Interviewer: The target is the ChsH2 C-terminal OB-fold domain-containing protein from Alphaproteobacteria, possibly just one domain of it. Where is the site?

Designer: On a set of beta strands and neighbouring loops. All structures and binding outcomes here are computer predictions, not measurements.

Interviewer: The target's sequence is: MTAPMTEAPVKTNPHVFFAAGEVDGAPGLSASHCRICGKFTLGRVPVCSHCFSRDVESVAAGRRATLVEHSVAHHPAGGFAAPYAIGLIRTEEGLTLFAPLEGSLEGLAPGNRLRFVTVPRDGGATGFAYARG

The starting binder, a 67-residue minibinder, is: QSILDKLLKKYPGFEEFIYIGIDIYLKLLKRRGKKPSKKKIYRYVEYLVKNFPYGEMSEEKLEELIN

Here is the predicted structure of the unmutated complex.
């Protein structure tokens, strides 16, 4: 039975992507930093979701993070060759998201430090992941 | 049949992400000494699938699902 991948389009979060050479000359997650309350929101927003100020700036974020939990998939899916790992990660700015993990999974545990990396994807596109280090 | 079967039927082509979501959720509960809830497992995994491949999970939403 063929999976009906075309029946429900793959949802992308339009606020979750990285910027390379565009924000402080470094890659990272696109985020908004509120200059009034100091909190971060993932993606580009015109108004702070925490205090509703319009004094927000676009920044790169998520360059460092910690692992909250992970799981390893042993079957290919969504353009990922098995085995691969998906982690729930928390950035130092307080953003929490799911993202692929790169590198060895040996000894990987909650609390491990992670760094943002760019990765090649099918079709020559660039994606991102997090790696221990 | 089961919550897993409901998710697999609703989100064909996302089977591995459904399994990943369940595994991560159960690990989070175990660390906090909480018992799993079929309703909350469904909500957590559905959230992951809808936000594929890079699902945002706000700290508030995560705490709601774990507690």

Each candidate mutates the template, the best binder so far. We begin with arginine in place of Lys27, which touches target Glu69 and hydrogen-bonds to His70's backbone, and aspartate in place of Glu56, which rests on target Leu42. Does this candidate hold on more tightly?

Designer: Seemingly not; its predicted grip loosens. Arg27 loses the hydrogen bond and Asp56 hardly reaches Leu42. Both charges are preserved, so side-chain length and shape probably matter.

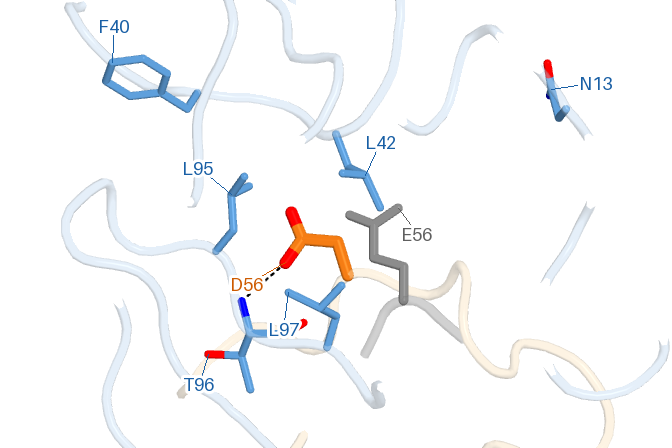
Aspartate in place of Glu56 near target Leu42 and Thr96, with the old side chain gray, the new orange and target residues blue. These views use one predicted model apiece and draw its polar contacts as dashes; the discussion ignores those that don't recur across predictions.

Interviewer: Take glutamine in place of Glu16, which touches target Ala73 and hydrogen-bonds to His75, and tryptophan in place of Asp23, which hydrogen-bonds to target Ser71. How does recognition change?

Designer: Predicted recognition worsens. Gln16 keeps its packing but not its bond, and Trp23 finds no lasting contact. Losing these polar anchors may be the cost.

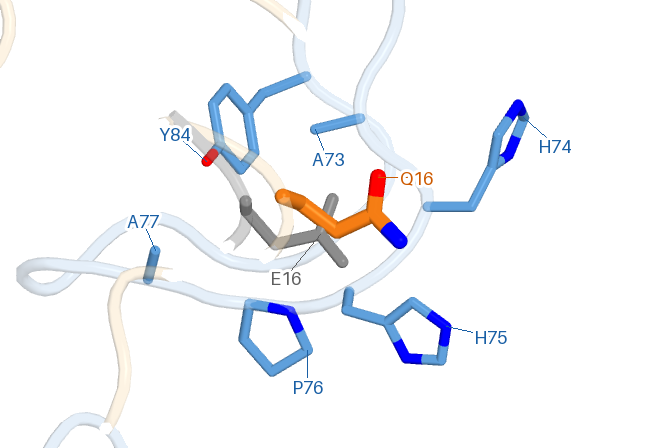
Glutamine in place of Glu16, beside target Ala73 and His75.

Interviewer: Now glycine in place of Pro53, which grazes target Phe98, and phenylalanine in place of Met57, which lies against Phe98 and pairs backbones with target Thr96. Is this a gain-of-binding variant?

Designer: No, predicted binding is neutral, so the template stays. Gly53 grazes target Pro14. Phe57 keeps its predecessor's contacts and adds packing on Thr96, but binder Gly55 loses its backbone bond to Phe98. Gains and losses may cancel.

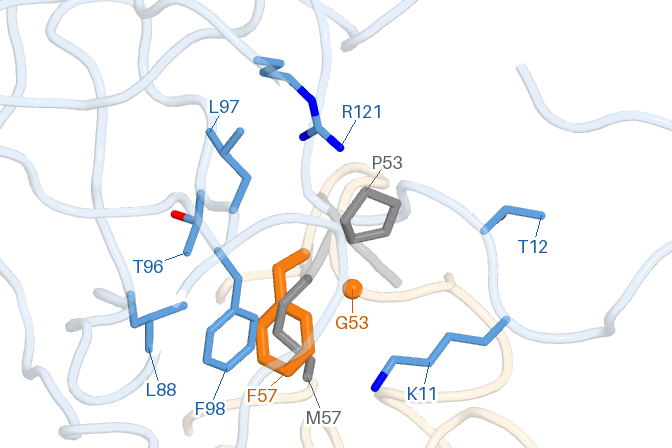
Phenylalanine in place of Met57 and glycine in place of Pro53, with target Thr96 and Phe98.

Interviewer: How's binding affected by glutamate in place of Asp23, the partner of target Ser71, and asparagine in place of Glu56, on target Leu42?

Designer: Negatively, in the prediction. Glu23 still bonds to Ser71, but the binder shifts and Asn56 only brushes Leu42. Like aspartate, asparagine may be too short here.

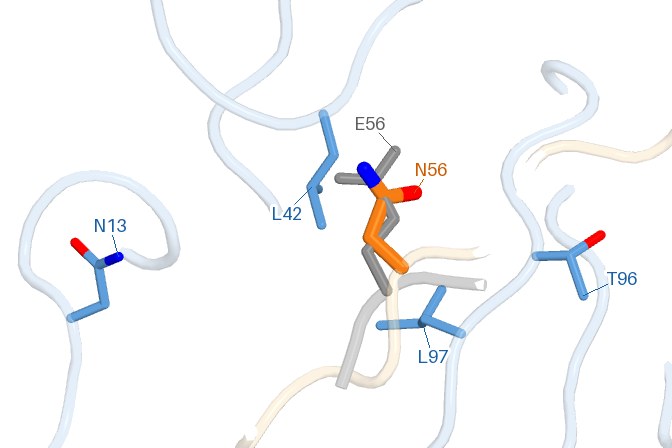
Asparagine in place of Glu56, near target Leu42 and Thr96.

Interviewer: Consider alanine in place of Leu48 and isoleucine in place of Met57. Both old residues touch target Phe98, and Met57 pairs with Thr96's backbone. Does the binder stick better?

Designer: Yes, predicted binding improves, and this becomes the template. Both still touch Phe98, and Ile57 keeps the backbone bond while packing against Thr96. Binder Tyr47 and Phe52 also reach Phe98. Smaller or more compact side chains may let helix 3 settle closer, though neither mutation is isolated.

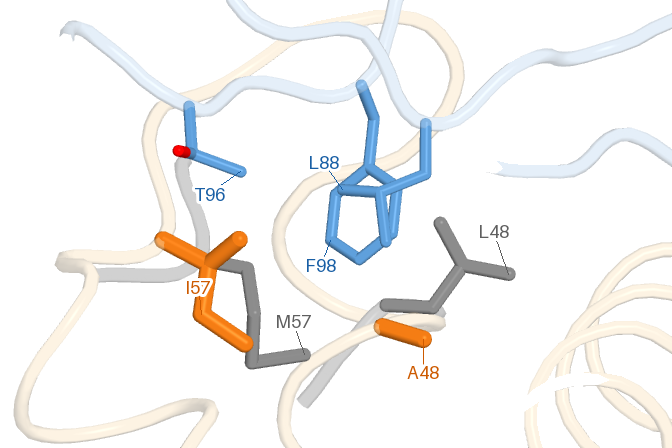
Isoleucine in place of Met57 and alanine in place of Leu48, with target Leu88, Thr96 and Phe98.

Interviewer: Next come lysine in place of Ser2, off the interface; valine in place of Ile20, which covers target Ser71, Ala73 and Ile86; and lysine in place of Tyr47, on target Phe98. Is the hold tighter?

Designer: Seemingly not; the modelled grip loosens greatly. Val20 keeps the same partners and Lys2 stays away, while Lys47 and binder Phe52 lose Phe98. Thinner nonpolar cover around that ring is a plausible cause.

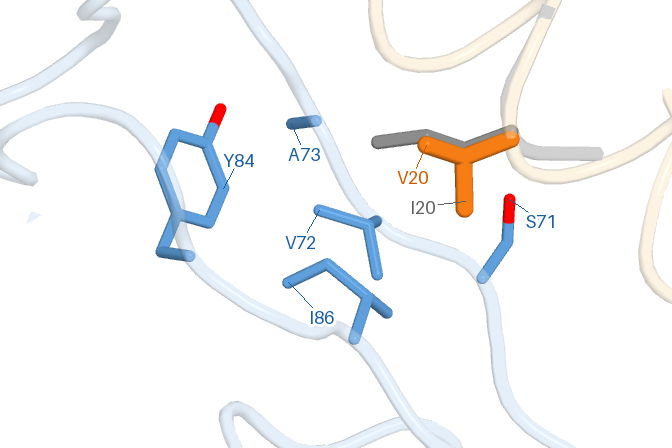
Valine in place of Ile20, against target Ser71, Ala73 and Ile86.

Interviewer: What about tryptophan in place of Phe17, on target Ile86; aspartate in place of Lys27, on target Glu69 and His70; and isoleucine in place of Leu28, on target Glu69 and Leu88? How does recognition respond?

Designer: Predicted recognition worsens sharply, with no reliable placement of the binder. Aspartate would put a negative charge beside Glu69, so repulsion is a suspect, but there are no contacts to check.

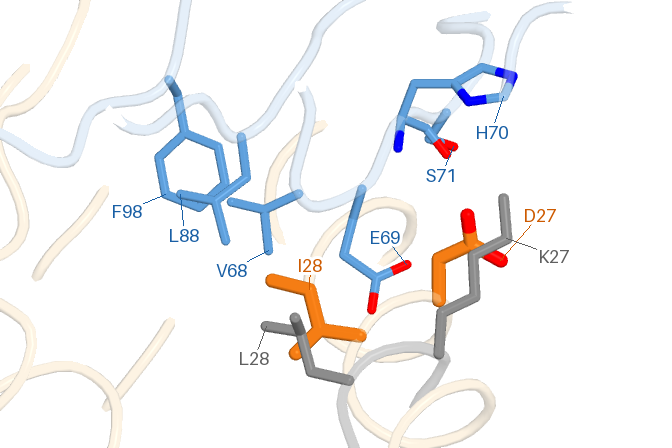
Isoleucine in place of Leu28 and aspartate in place of Lys27, with target Glu69, His70 and Leu88.

Interviewer: Does the binder gain from asparagine in place of Leu28, which touches target Glu69 and Leu88, and phenylalanine in place of Ala48, which touches target Phe98?

Designer: No, it is predicted to lose binding. Asn28 gives up Leu88. Phe48 adds target Ile86, but the binder shifts and its Pro53 and Gly55 lose backbone bonds to the target. The bulky ring may wedge that loop away.

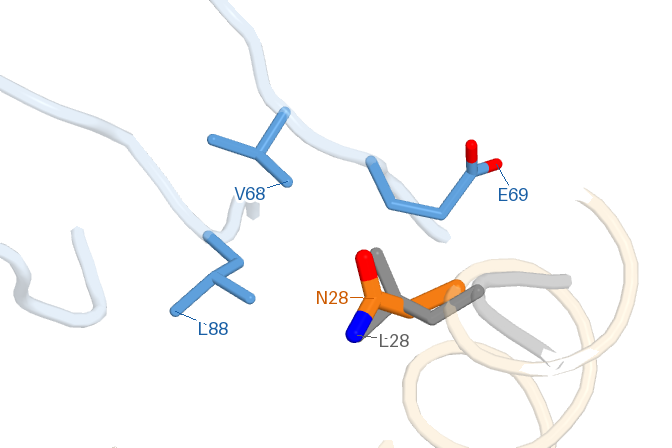
Asparagine in place of Leu28, near target Val68, Glu69 and Leu88.

Interviewer: Here is asparagine in place of Glu16, on target His75; leucine in place of Asp23, bonded to target Ser71; and aspartate in place of Phe52, on target Ile86 and Phe98. How's binding affected?

Designer: Negatively, by prediction. The binder moves, taking Asn16 to target Pro9 and Ala77. Leu23's side chain cannot hydrogen-bond, and Asp52 leaves its nonpolar partners, which probably suit a charge poorly.

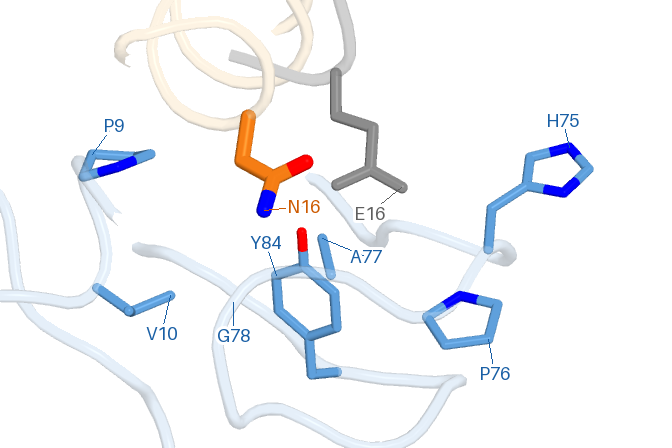
Asparagine in place of Glu16, with target Pro9, His75 and Ala77.

Interviewer: Now glutamate in place of Phe14, which has no lasting contact; methionine in place of Phe52, on target Ile86 and Phe98; and lysine in place of Pro53, which touches target Ile86 and Pro100 and bonds to Ala99's backbone. Does it stick better?

Designer: Yes, predicted binding improves, giving a new template. Glu14 stays clear, Met52 keeps Phe98, Lys53 merely grazes target Gly78, and binder Ile24 regains Phe98. With so much contact lost, the interface doesn't readily explain the gain.

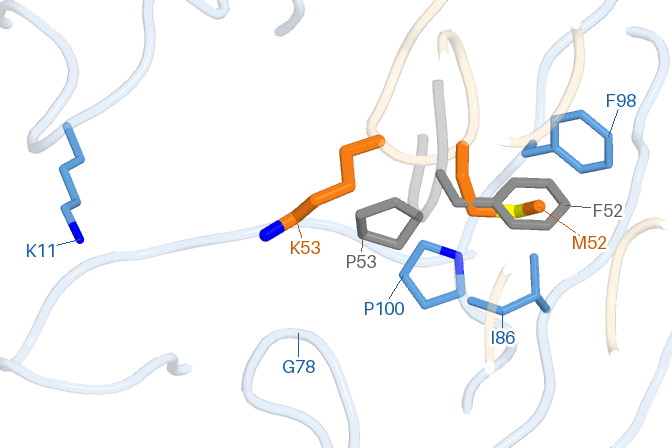
Lysine in place of Pro53 and methionine in place of Phe52, with target Gly78, Ile86 and Phe98.

Interviewer: Take serine in place of Asp23, bonded to target Ser71, and phenylalanine in place of Ile24, nestled among target His70, Ser71, Leu88 and Phe98. Does that hold more tightly?

Designer: Seemingly not; the predicted grip is far weaker, and no dependable binding arrangement emerges. The ring may crowd a snug spot while serine removes the carboxylate facing Ser71.

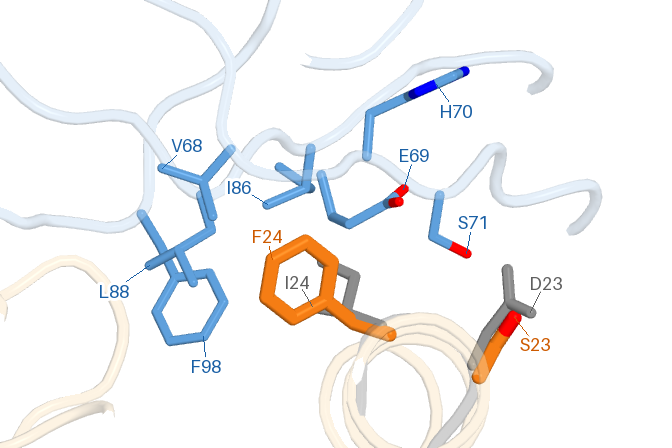
Phenylalanine in place of Ile24 and serine in place of Asp23, laid onto the template's pose near target Ser71, Leu88 and Phe98.

Interviewer: How is recognition altered by tryptophan in place of Phe17, now just brushing target Gly78 and Tyr84, and valine in place of Ala48, on target Phe98?

Designer: Modelled recognition worsens. Trp17 reaches Ile86 and Phe98, and Val48 keeps Phe98, but binder Met52 loses it and Ile20 loses target Ala73. The added bulk seems to displace neighbours.

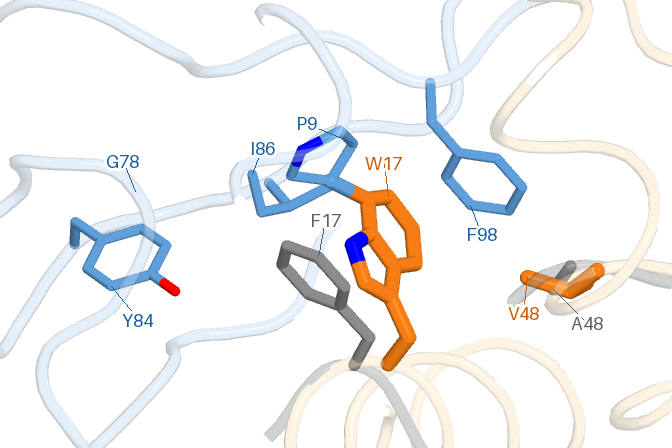
Tryptophan in place of Phe17 and valine in place of Ala48, with target Ile86 and Phe98.

Interviewer: Consider serine in place of Glu16, bonded to target His74's backbone; histidine in place of Arg31, salt-bridged to target Glu69; and histidine in place of Ile57, on target Thr96 and Phe98. Is this a gain?

Designer: No, it loses predicted binding, and the binder shifts. Ser16 only skims the target loop, and His31 has no lasting contact. His57 bonds to Thr96's backbone but swaps Phe98 for target Leu42. Any of these losses could contribute.

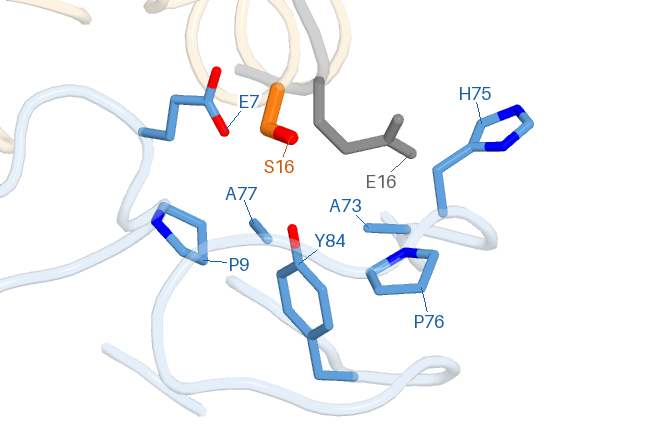
Serine in place of Glu16, near target His75, Pro76, Ala77 and Tyr84.

Interviewer: How's binding affected by lysine in place of Arg31, which meets target Glu69 and Pro110, and asparagine in place of Met52, on target Phe98?

Designer: Negatively, the prediction says. Both barely reach those partners, and the salt bridge goes. Arginine's reach and methionine's nonpolar chain probably suit these spots better.

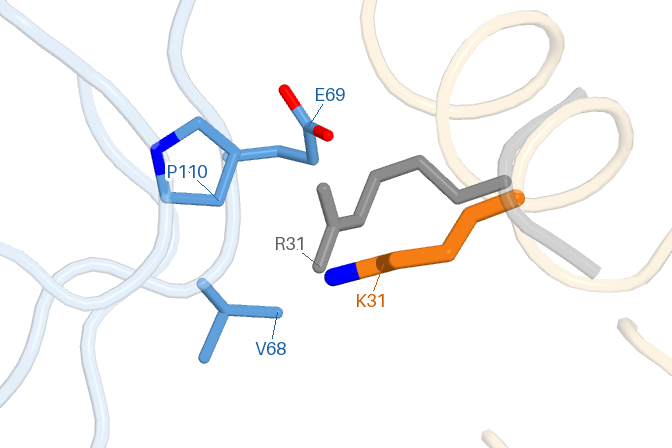
Lysine in place of Arg31, near target Val68, Glu69 and Pro110.

Interviewer: Does it stick better with glutamate in place of Asp5 and methionine in place of Leu29, positions with no steady hold on the target?

Designer: No, predicted binding gets worse. Neither new residue makes lasting contact, yet binder Glu56 and Ile57 lose their bonds to the backbones of target Leu42 and Thr96. Any effect is presumably indirect.

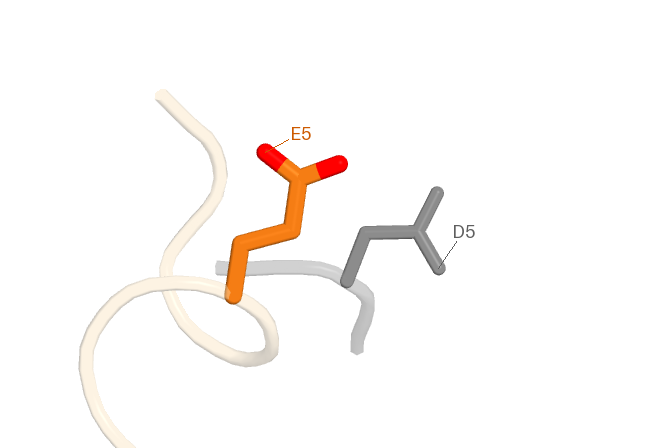
Glutamate in place of Asp5, with no target residue close enough to draw.

Interviewer: Now phenylalanine in place of Ile24, among target His70, Ser71, Leu88 and Phe98, and tryptophan in place of Tyr54, on target Val16 and Phe128. Is the hold tighter?

Designer: Seemingly not; the computed grip loosens greatly. Phe24 spreads onto target Glu69, Ile86 and Gly87, but binder Ile20 loses Ser71 and Trp54 leaves both partners. Both candidates with Phe24 fare much worse, suggesting crowding, though each carries another mutation.

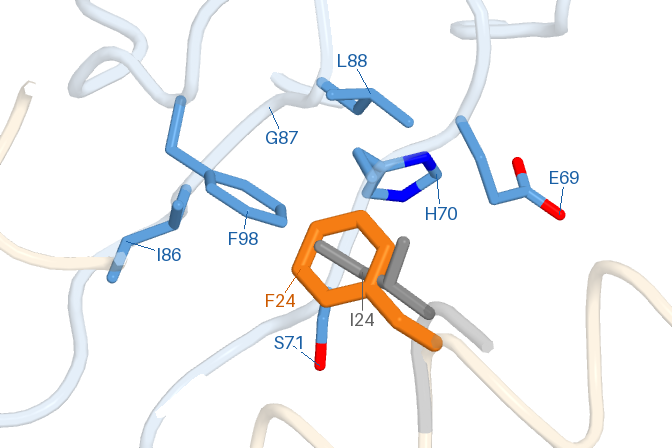
Phenylalanine in place of Ile24, among target His70, Ser71, Ile86, Leu88 and Phe98.

Interviewer: What happens to recognition with phenylalanine in place of Tyr54, on target Val16 and Phe128, and phenylalanine in place of Leu62, which grazes target Leu88?

Designer: Predicted recognition worsens. Phe62 packs against Leu88, but Phe54 has no stable contact. Tyrosine's hydroxyl, bonded to Phe128's backbone at the start, may help position the ring.

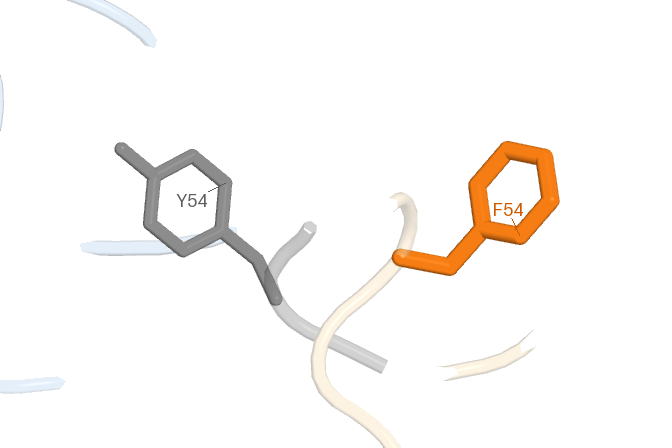
Phenylalanine in place of Tyr54, with the old binder laid onto the new pose and no target residue close enough to draw.

Interviewer: Is there a gain from phenylalanine in place of Tyr11, off the interface, and arginine in place of Asn51, which grazes target Phe98?

Designer: Yes, it gains predicted binding and becomes the template. Phe11 stays clear and Arg51 still only grazes Phe98. Binder Glu16 regains its bond to target His75, but the mutations' own contacts don't explain the improvement.

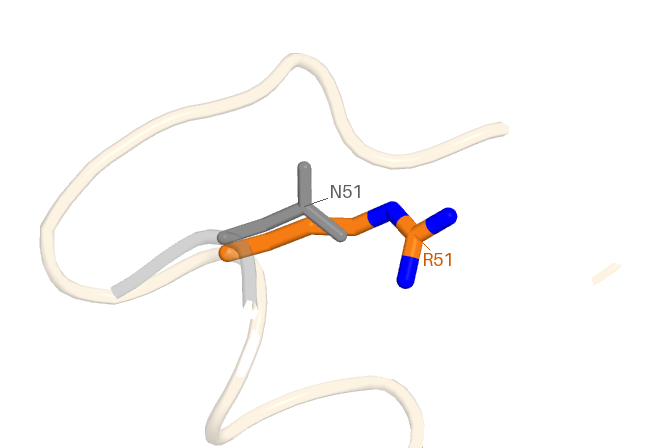
Arginine in place of Asn51, with no target residue close enough to draw.

Interviewer: Which design is best overall?

Designer: That one, with a confidently modelled interface and far better predicted binding than the start. It carries Phe11, Glu14, Ala48, Arg51, Met52, Lys53 and Ile57: QSILDKLLKKFPGEEEFIYIGIDIYLKLLKRRGKKPSKKKIYRYVEYAVKRMKYGEISEEKLEELIN

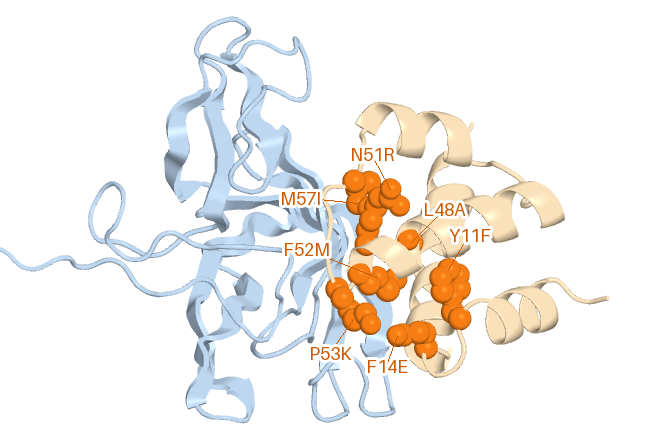
The final complex, with the target pale blue, the binder pale orange and side chains that differ from the start as orange spheres.

Interviewer: So what does this target want from a binder?

Designer: The predictions favor a nonpolar centre with polar anchors around it. On helix 2, binder Ile20 and Ile24 cover target Ser71, Ile86 and Phe98. Alongside them, keep Glu16 for target His75, Asp23 for Ser71, and Lys27, Leu28 and Arg31 facing Glu69.

Around target Phe98, they favor a small residue at binder position 48 and nonpolar ones at 52 and 57, with the backbone of 57 bonded to target Thr96. Keep binder Tyr54, Glu56 long enough to reach target Leu42, and Glu59 opposite target Arg90.

Avoid added bulk at binder positions 17, 24 and 48, short polar residues at 52, shortened anchors, and negative charge beside target Glu69. Since mutations always come in groups here, each of these preferences is an inference.